# Reading a minibinder's interface with a CheW-like domain

The starting design is a 70-residue minibinder with two helices, and the model cannot place it on the target with confidence. That target is a CheW-like domain-containing protein from Betaproteobacteria. Every complex described here is modelled, and every binding outcome is a prediction drawn from those models.

Target sequence: MAKRVSLREFQESVVARLKSLPATHTATTKLGIQVGDSSWLVDLTDVSEVLPVPGMAHVPLTRRWFKGLANIRGNLFSVVDLPGFLGDEPVKVSAASRLLLIHSRHIMNSALLVNRMLGLRNVQDMEEVAPADPAVPWCGPTRRDADGREWRELRISDLVQQAPFLQVGTI

Starting binder: MEEIEEEIKEQIEQLKELIEELIEEEEEEAEKNGSKRKRKKLKERLAEYVNLFIFLNNYLIKKIEEEEEQ

Structure prediction before any mutation:
């Protein structure tokens, strides 16, 4: 019996396959994402799915960076505009925009809206050029790749524990 | 402890249903140009329930982690 593969199923298959790579390869391979004008690295095990931007229900009296709620296969997800949360210009949604579902080991039913995916990156091919700033616990070291592009590490577990992330109402 | 985790999960599901109902009610009240006071109360309650929903989704994971560390 032939089965059609949706874009979502294809993306999920790619993420699952990458998580099955040998431990040494997986430990150094990160997911590259564009957040505003900056390039960031996210641990593959921190993201359960990468989806096109779905329709969202607006929630009044919430922070500007809180995009609202999305129904994803019958589950209600809170959606945070990541560049907006970090103080930059919010995502101008386009065909390149993506929704990253945060792995449930960090928080249930939560997703990040990002500008685009930048593919898989191997940190072994990069040079650390600045240490992590303890004042910004969700931001890891800065690295530079061979082309001179700088990457910042996003620590999802620290991000979702920030009080502003959990308190989206303005009143 | 497993019963507490299931109770929290049930509360999250109940909040999801309440949130969905409030969204529909706020849309209906706005469409019929209903009472300004009633619309404001609906908006405030929706934001409160969404905050609680996010809090409980985070709290559930923290509770599971605490039990696994014991």
């Amino acid at each position: 019996m032939a089965k059609r593969v949706s874009l979502r199923e294809f993306q999920e298959s790619v993420v699952a396959r990458l998580k099955s790579l040998p431990a040494t390869h997986t430990a150094t391979t990160k997911l590259g994402i564009q957040v505003g004008d900056s390039s960031w690295l996210v641990d593959l095990t921190d993201v359960s799915e990468v989806l096109p931007v779905p329709g969202m229900a607006h929630v009044p009296l919430t922070r500007r960076w809180f995009k609202g709620l999305a129904n994803i296969r019958g589950n209600l997800f809170s959606v945070v505009d990541l560049p907006g949360f970090l103080g930059d210009e919010p995502v101008k949604v386009s065909a390149a925009s993506r929704l990253l579902l945060i792995h449930s080991r960090h928080i249930m039913n939560s997703a990040l809206l990002v500008n685009r995916m930048l593919g898989l990156r191997n940190v072994q091919d990069m040079e650390e050029v600045a240490p992590a700033d303890p004042a910004v616990p969700w931001c890891g070291p800065t690295r530079r790749d061979a082309d001179g592009r700088e990457w910042r590490e996003l620590r999802i577990s620290d991000l979702v524990q920030q009080a502003p992330f959990l308190q989206v109402g303005t009143i | 402890m497993e019963e507490i985790e299931e109770e929290i999960k049930e509360q999250i599901e109940q909040l999801k249903e309440l949130i969905e109902e409030l969204i529909e009610e706020e849309e209906e009240e706005a469409e019929k140009n209903g009472s300004k006071r009633k619309r404001k109360k609906l908006k405030e309650r929706l934001a409160e329930y969404v905050n609680l929903f996010i809090f409980l989704n985070n709290y559930l994971i923290k509770k599971i982690e605490e039990e696994e560390e014991q």

Each round mutates the binder in the best design so far and is compared with that design.

## The later turns of helix 2

What does Asn58His do in helix 2? Predicted affinity increases greatly, and the mutation is carried forward. The binder now has a defined pose, with its His58 against the target's Ile107 and Leu166. The ring probably covers these nonpolar side chains better than a small, polar amide can.

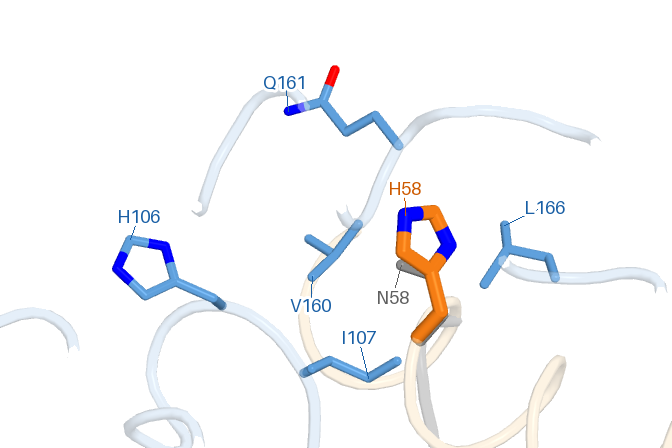
Asn58His near target Ile107, Val160 and Leu166, with the old side chain gray, the new one orange and target residues blue. Each close-up shows one of several predicted models, with close polar atoms joined by dashes; the text counts only contacts that most of the models share.

How does Phe53Leu + Ile61Leu fare? It ranks far worse and is dropped. Binder Phe53 lay against target Leu76 and Asn109, and binder Ile61 against the target loop from Arg105 to Met108. With two leucines the pose becomes uncertain, though neither mutation can be blamed individually.

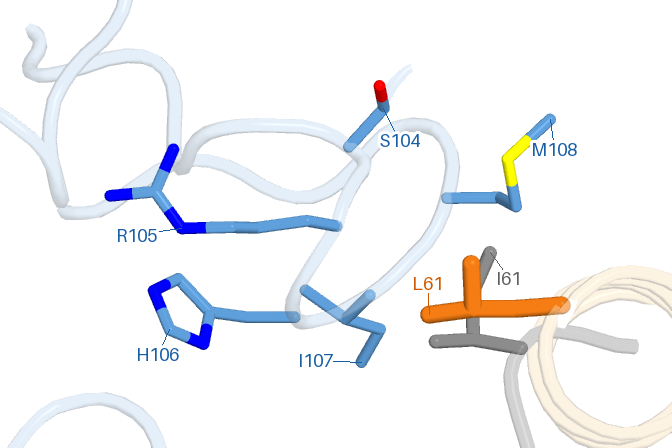
Ile61Leu beside target residues Ser104 to Met108.

What about Phe53Trp? This is predicted to be advantageous and joins His58 in the best design so far. Tryptophan keeps the contacts with target Leu76 and Asn109 and adds Phe77 and Ser78, while binder Ile19 loses touch with Leu76. The broader ring seems to cover this strand more fully.

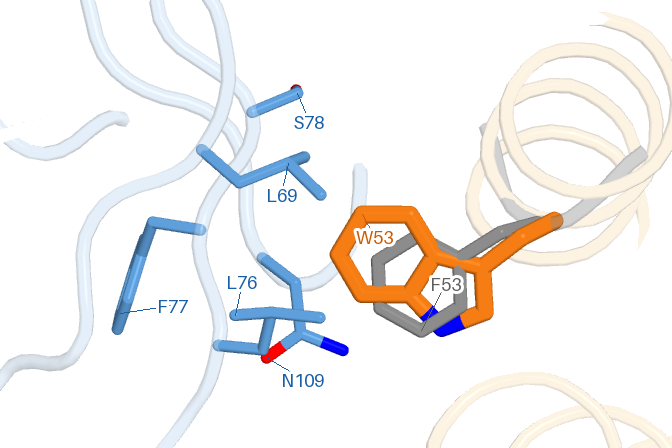
Phe53Trp with target Leu76, Phe77, Ser78 and Asn109.

## Position 60 and the target's Met108

What happens with Leu60Lys? The binder is far less likely to bind, by the model, so leucine stays. Leu60 only grazes target Met108, yet with lysine no reliable pose emerges. A charge may be unwelcome beside that nonpolar side chain.

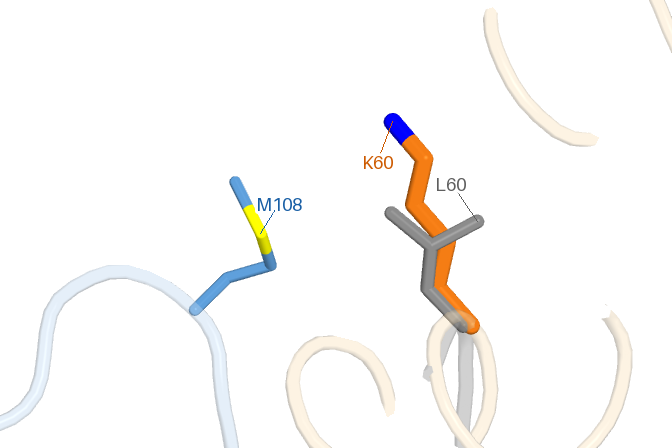
Leu60Lys beside target Met108.

How does Leu60Trp compare with leucine? Predicted affinity decreases sharply, and the mutation is discarded. Tryptophan makes fuller contact with target Met108, and binder Ile61 gains contact with target Arg105, so the contacts do not explain the loss.

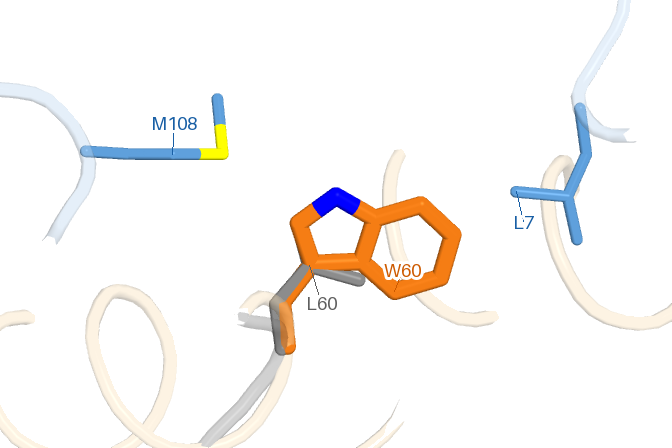
Leu60Trp with target Leu7 and Met108, the old binder laid onto the new pose.

And Leu60Met? It too ranks far worse and is set aside, although methionine also rests against target Met108. All three replacements reach farther than leucine, so the position may prefer a compact, branched side chain.

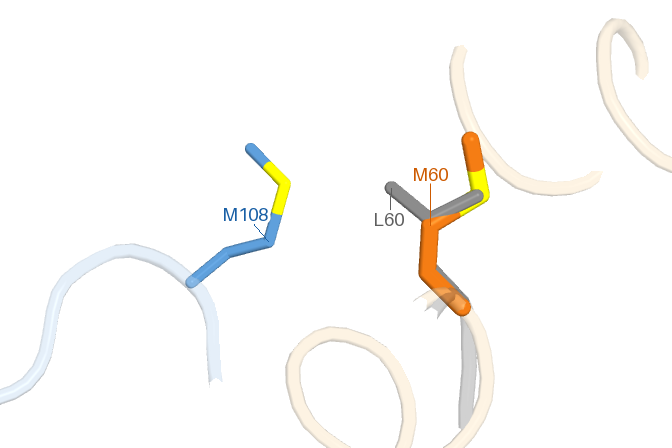
Leu60Met next to target Met108.

## Paired mutations along helix 2

What is the effect of Glu44Asn + Trp53Arg? The pair is predicted to be very damaging and is not kept. Binder position 44 nearly loses contact with target Leu61, and binder Ala47 loses it altogether. Arginine trades tryptophan's broad packing for a hydrogen bond to the backbone of target Leu76. That looks a poor exchange, but either site could be responsible.

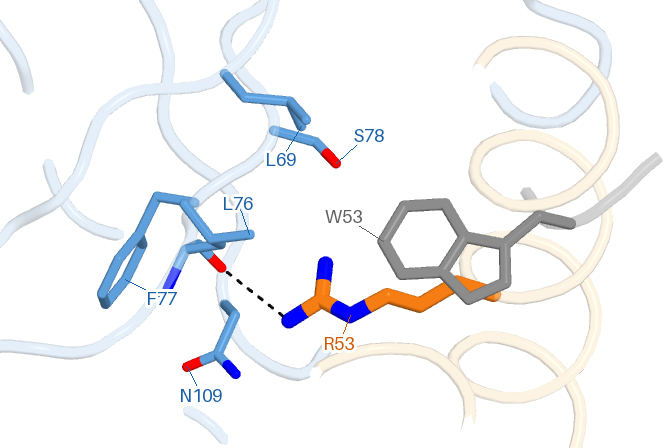
Trp53Arg with target Leu76, Phe77, Ser78 and Asn109.

Where does Leu60Phe + Ile61Gly rank? Far below the best design so far, which stands. Phenylalanine meets target Met108, but glycine only skims the loop where isoleucine pressed on target His106, Ile107 and Met108. Binder Asn51 gains a hydrogen bond to the target Leu166 backbone and binder His58 reaches target Val160, while binder Ala47 leaves target Leu61. Bulk at 60 and glycine's tendency to loosen helices are both plausible causes.

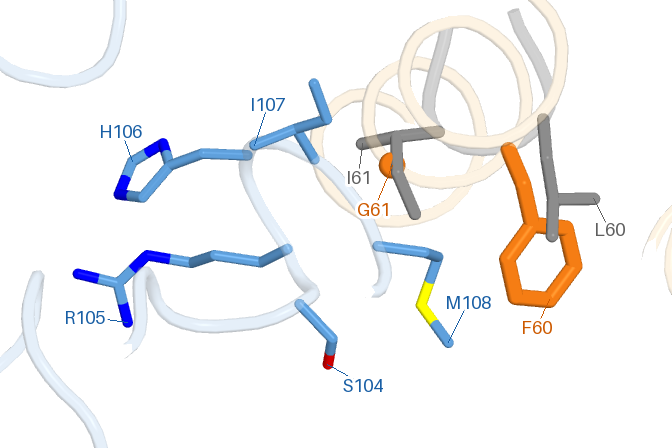
Leu60Phe + Ile61Gly along target Ser104 to Met108.

What does the model make of Ile54Met + Ile61Thr? Predicted affinity decreases steeply, so both isoleucines remain. Binder Ile54 touched target Phe66, Ser78, Leu166 and Val168, whereas methionine retains only Ser78. Threonine hydrogen-bonds to the backbone of target Ser104 and Met108, but binder Asn57 loses its backbone bond to Met108 and binder Asn51 leaves target Val168. The new polar contacts apparently cannot offset the losses.

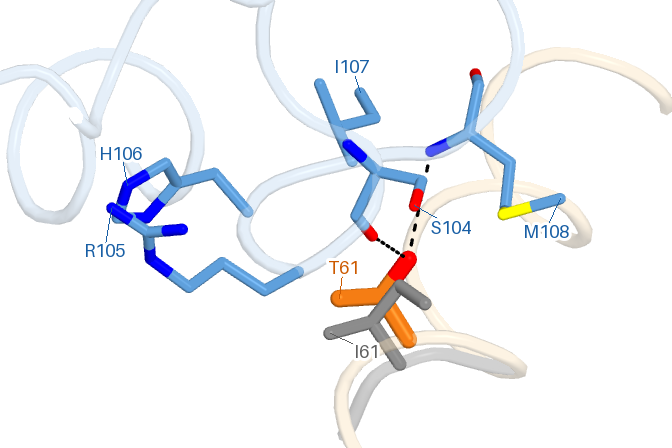
Ile61Thr with target Ser104, His106, Ile107 and Met108.

## Around the target's Val59 and Leu69

What follows from Leu46Arg? The design becomes much less likely to bind, by the model, and is dropped. Binder Leu46, in helix 2, sat on target Val59, and with arginine the pose is no longer dependable. A long, charged side chain is probably a poor partner for valine.

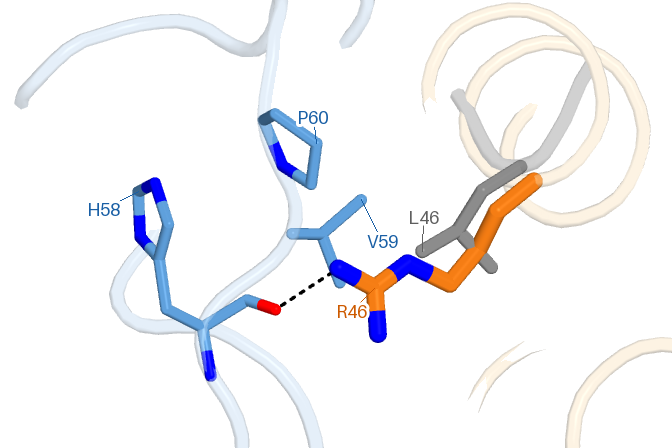
Leu46Arg near target His58, Val59 and Pro60.

What does Ile23Val do in helix 1? It ranks far worse, and isoleucine is retained. Binder Ile23 only brushes target Ala57 and Leu69, yet removing one carbon leaves no trustworthy pose. Such light contacts hardly explain this; the residue may help support the binder's own fold.

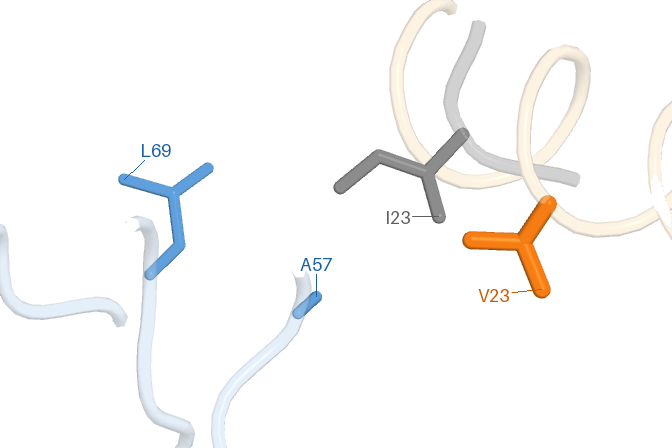
Ile23Val near target Ala57 and Leu69.

How is Leu46Trp received? It is predicted to be highly damaging and is discarded. The ring adds target Pro60 to the Val59 contact, but binder Lys16 loses its hydrogen bond to the target Gly74 backbone, and binder Trp53 leaves target Ser78. Binder Asn57 also exchanges a hydrogen bond to target Asn109 for one to the Met108 backbone. Extra bulk at 46 may shift the whole binder.

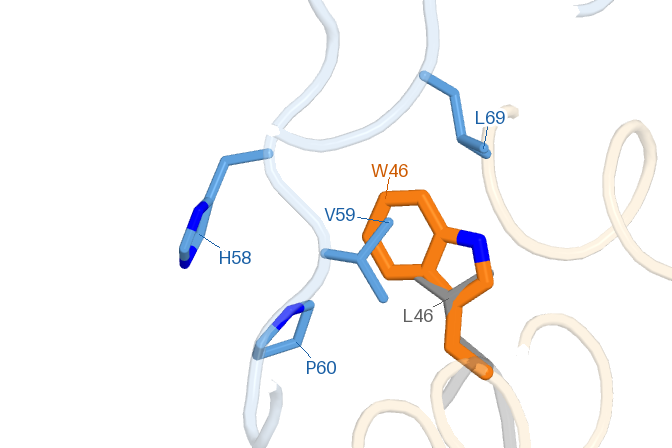
Leu46Trp with target Val59, Pro60 and Leu69.

## The middle of helix 2

What comes of Asn57Ile? Predicted affinity decreases markedly, so asparagine stays. Binder Asn57 nestles against target Met108 and Asn109, with a backbone-to-backbone hydrogen bond to the first and another hydrogen bond to the second. Isoleucine's side chain cannot form such bonds, which may be why the model can no longer place the binder confidently.

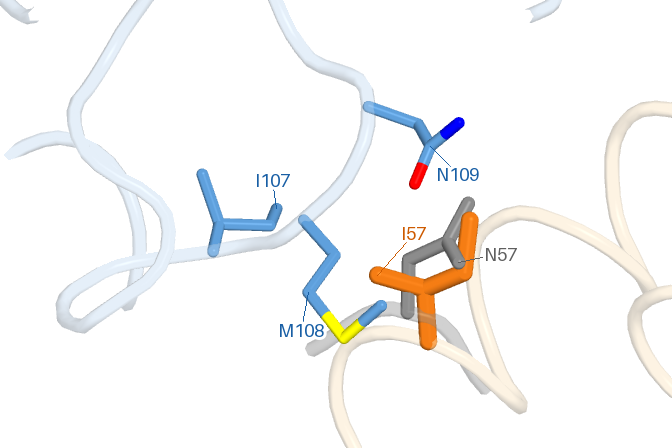
Asn57Ile beside target Ile107, Met108 and Asn109.

And Ile54Val? This is predicted to be tolerated, ranking about level, and isoleucine is kept. Valine loses target Ser78 but holds Phe66, Leu166 and Val168. Methionine did the reverse in its paired round, suggesting that the three nonpolar partners matter most.

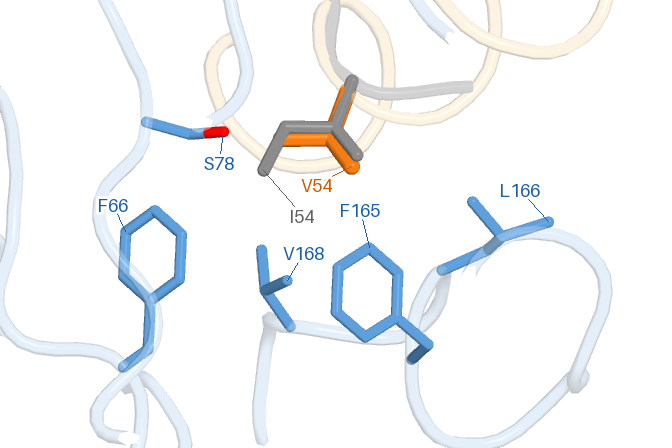
Ile54Val among target Phe66, Ser78, Leu166 and Val168.

## The target loop around Pro60

How does Ala47Pro fare? The binder is far less likely to bind, by the model, and alanine remains. Position 47 moves from target Leu61 to Val59, and binder Glu44 also loses Leu61. Proline lacks the backbone hydrogen a helix needs, so it may distort helix 2.

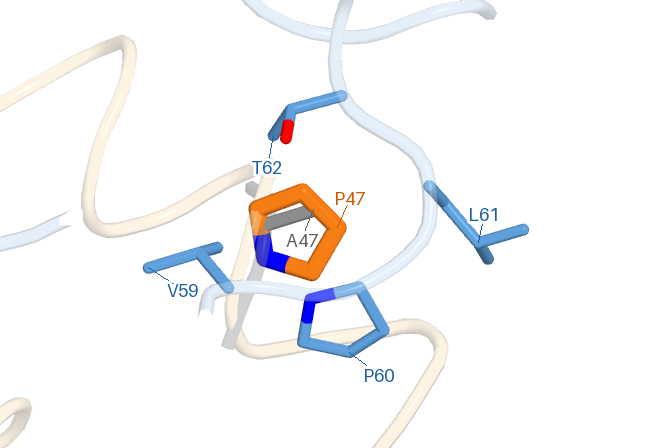
Ala47Pro along target Val59 to Thr62.

What about Lys43Leu? It ranks worse, though less drastically, and is not adopted. Binder Lys43 lies across target Pro60 and Leu61, while leucine touches only Pro60. Lysine's longer carbon chain seems useful for spanning both.

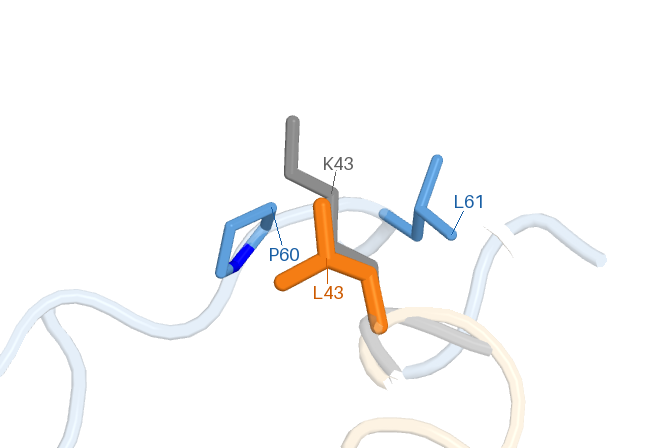
Lys43Leu with target Pro60 and Leu61.

## The target loop around Arg105

What does Ile61Ala + Glu65Arg do? Predicted affinity increases, and both mutations are carried forward. Alanine, which suits helices, still contacts target His106, Ile107 and Met108. Binder Glu65 only grazed target Arg105, whereas arginine hydrogen-bonds to its backbone. Binder Leu60 settles onto target Met108, binder His58 swaps target Gln161 for Val160, and binder Asn51 bonds to the target Leu166 backbone. Those last two gains also appeared with Leu60Phe + Ile61Gly, so they cannot guarantee improvement. Neither mutation can be credited alone.

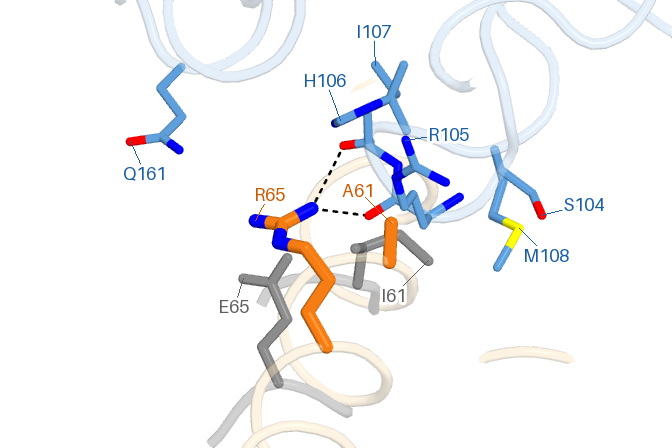
Ile61Ala + Glu65Arg with target Ser104 to Met108 and Gln161.

## The whole interface

The best design overall carries Phe53Trp + Asn58His + Ile61Ala + Glu65Arg. It ranks far better than the start and has a confidently predicted interface.

Final binder: MEEIEEEIKEQIEQLKELIEELIEEEEEEAEKNGSKRKRKKLKERLAEYVNLWIFLNHYLAKKIREEEEQ

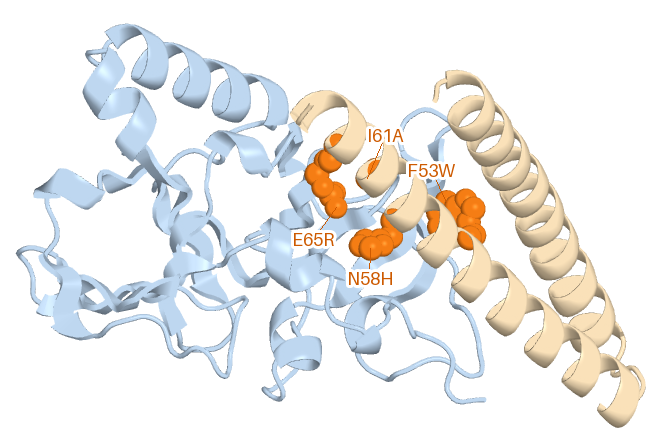
The final complex, with the target pale blue, the binder pale orange and side chains that differ from the start as orange spheres.

The predictions favor an interface carried by helix 2, with two rings on the binder: histidine at 58 against target Ile107, Val160 and Leu166, and tryptophan at 53 across target Leu76 to Ser78. Between them, binder position 54 suits isoleucine or valine against target Phe66, Leu166 and Val168, and position 57 suits asparagine, hydrogen-bonding to the target's Met108–Asn109 loop.

Toward the edges, they favor keeping the binder's Ile23, Lys43, Leu46, Ala47 and Leu60, and pairing alanine at 61 with arginine at 65. Binder Lys16, Val50 and Asn51 also contact the target in the model but are untested.

The predictions argue against charged or longer side chains at 46 and 60, proline at 47, isoleucine at 57 and trimming Ile23. Several designs gain contacts yet rank far worse, so what appears to matter is a side chain that fits its own site while leaving the rest of the binder seated.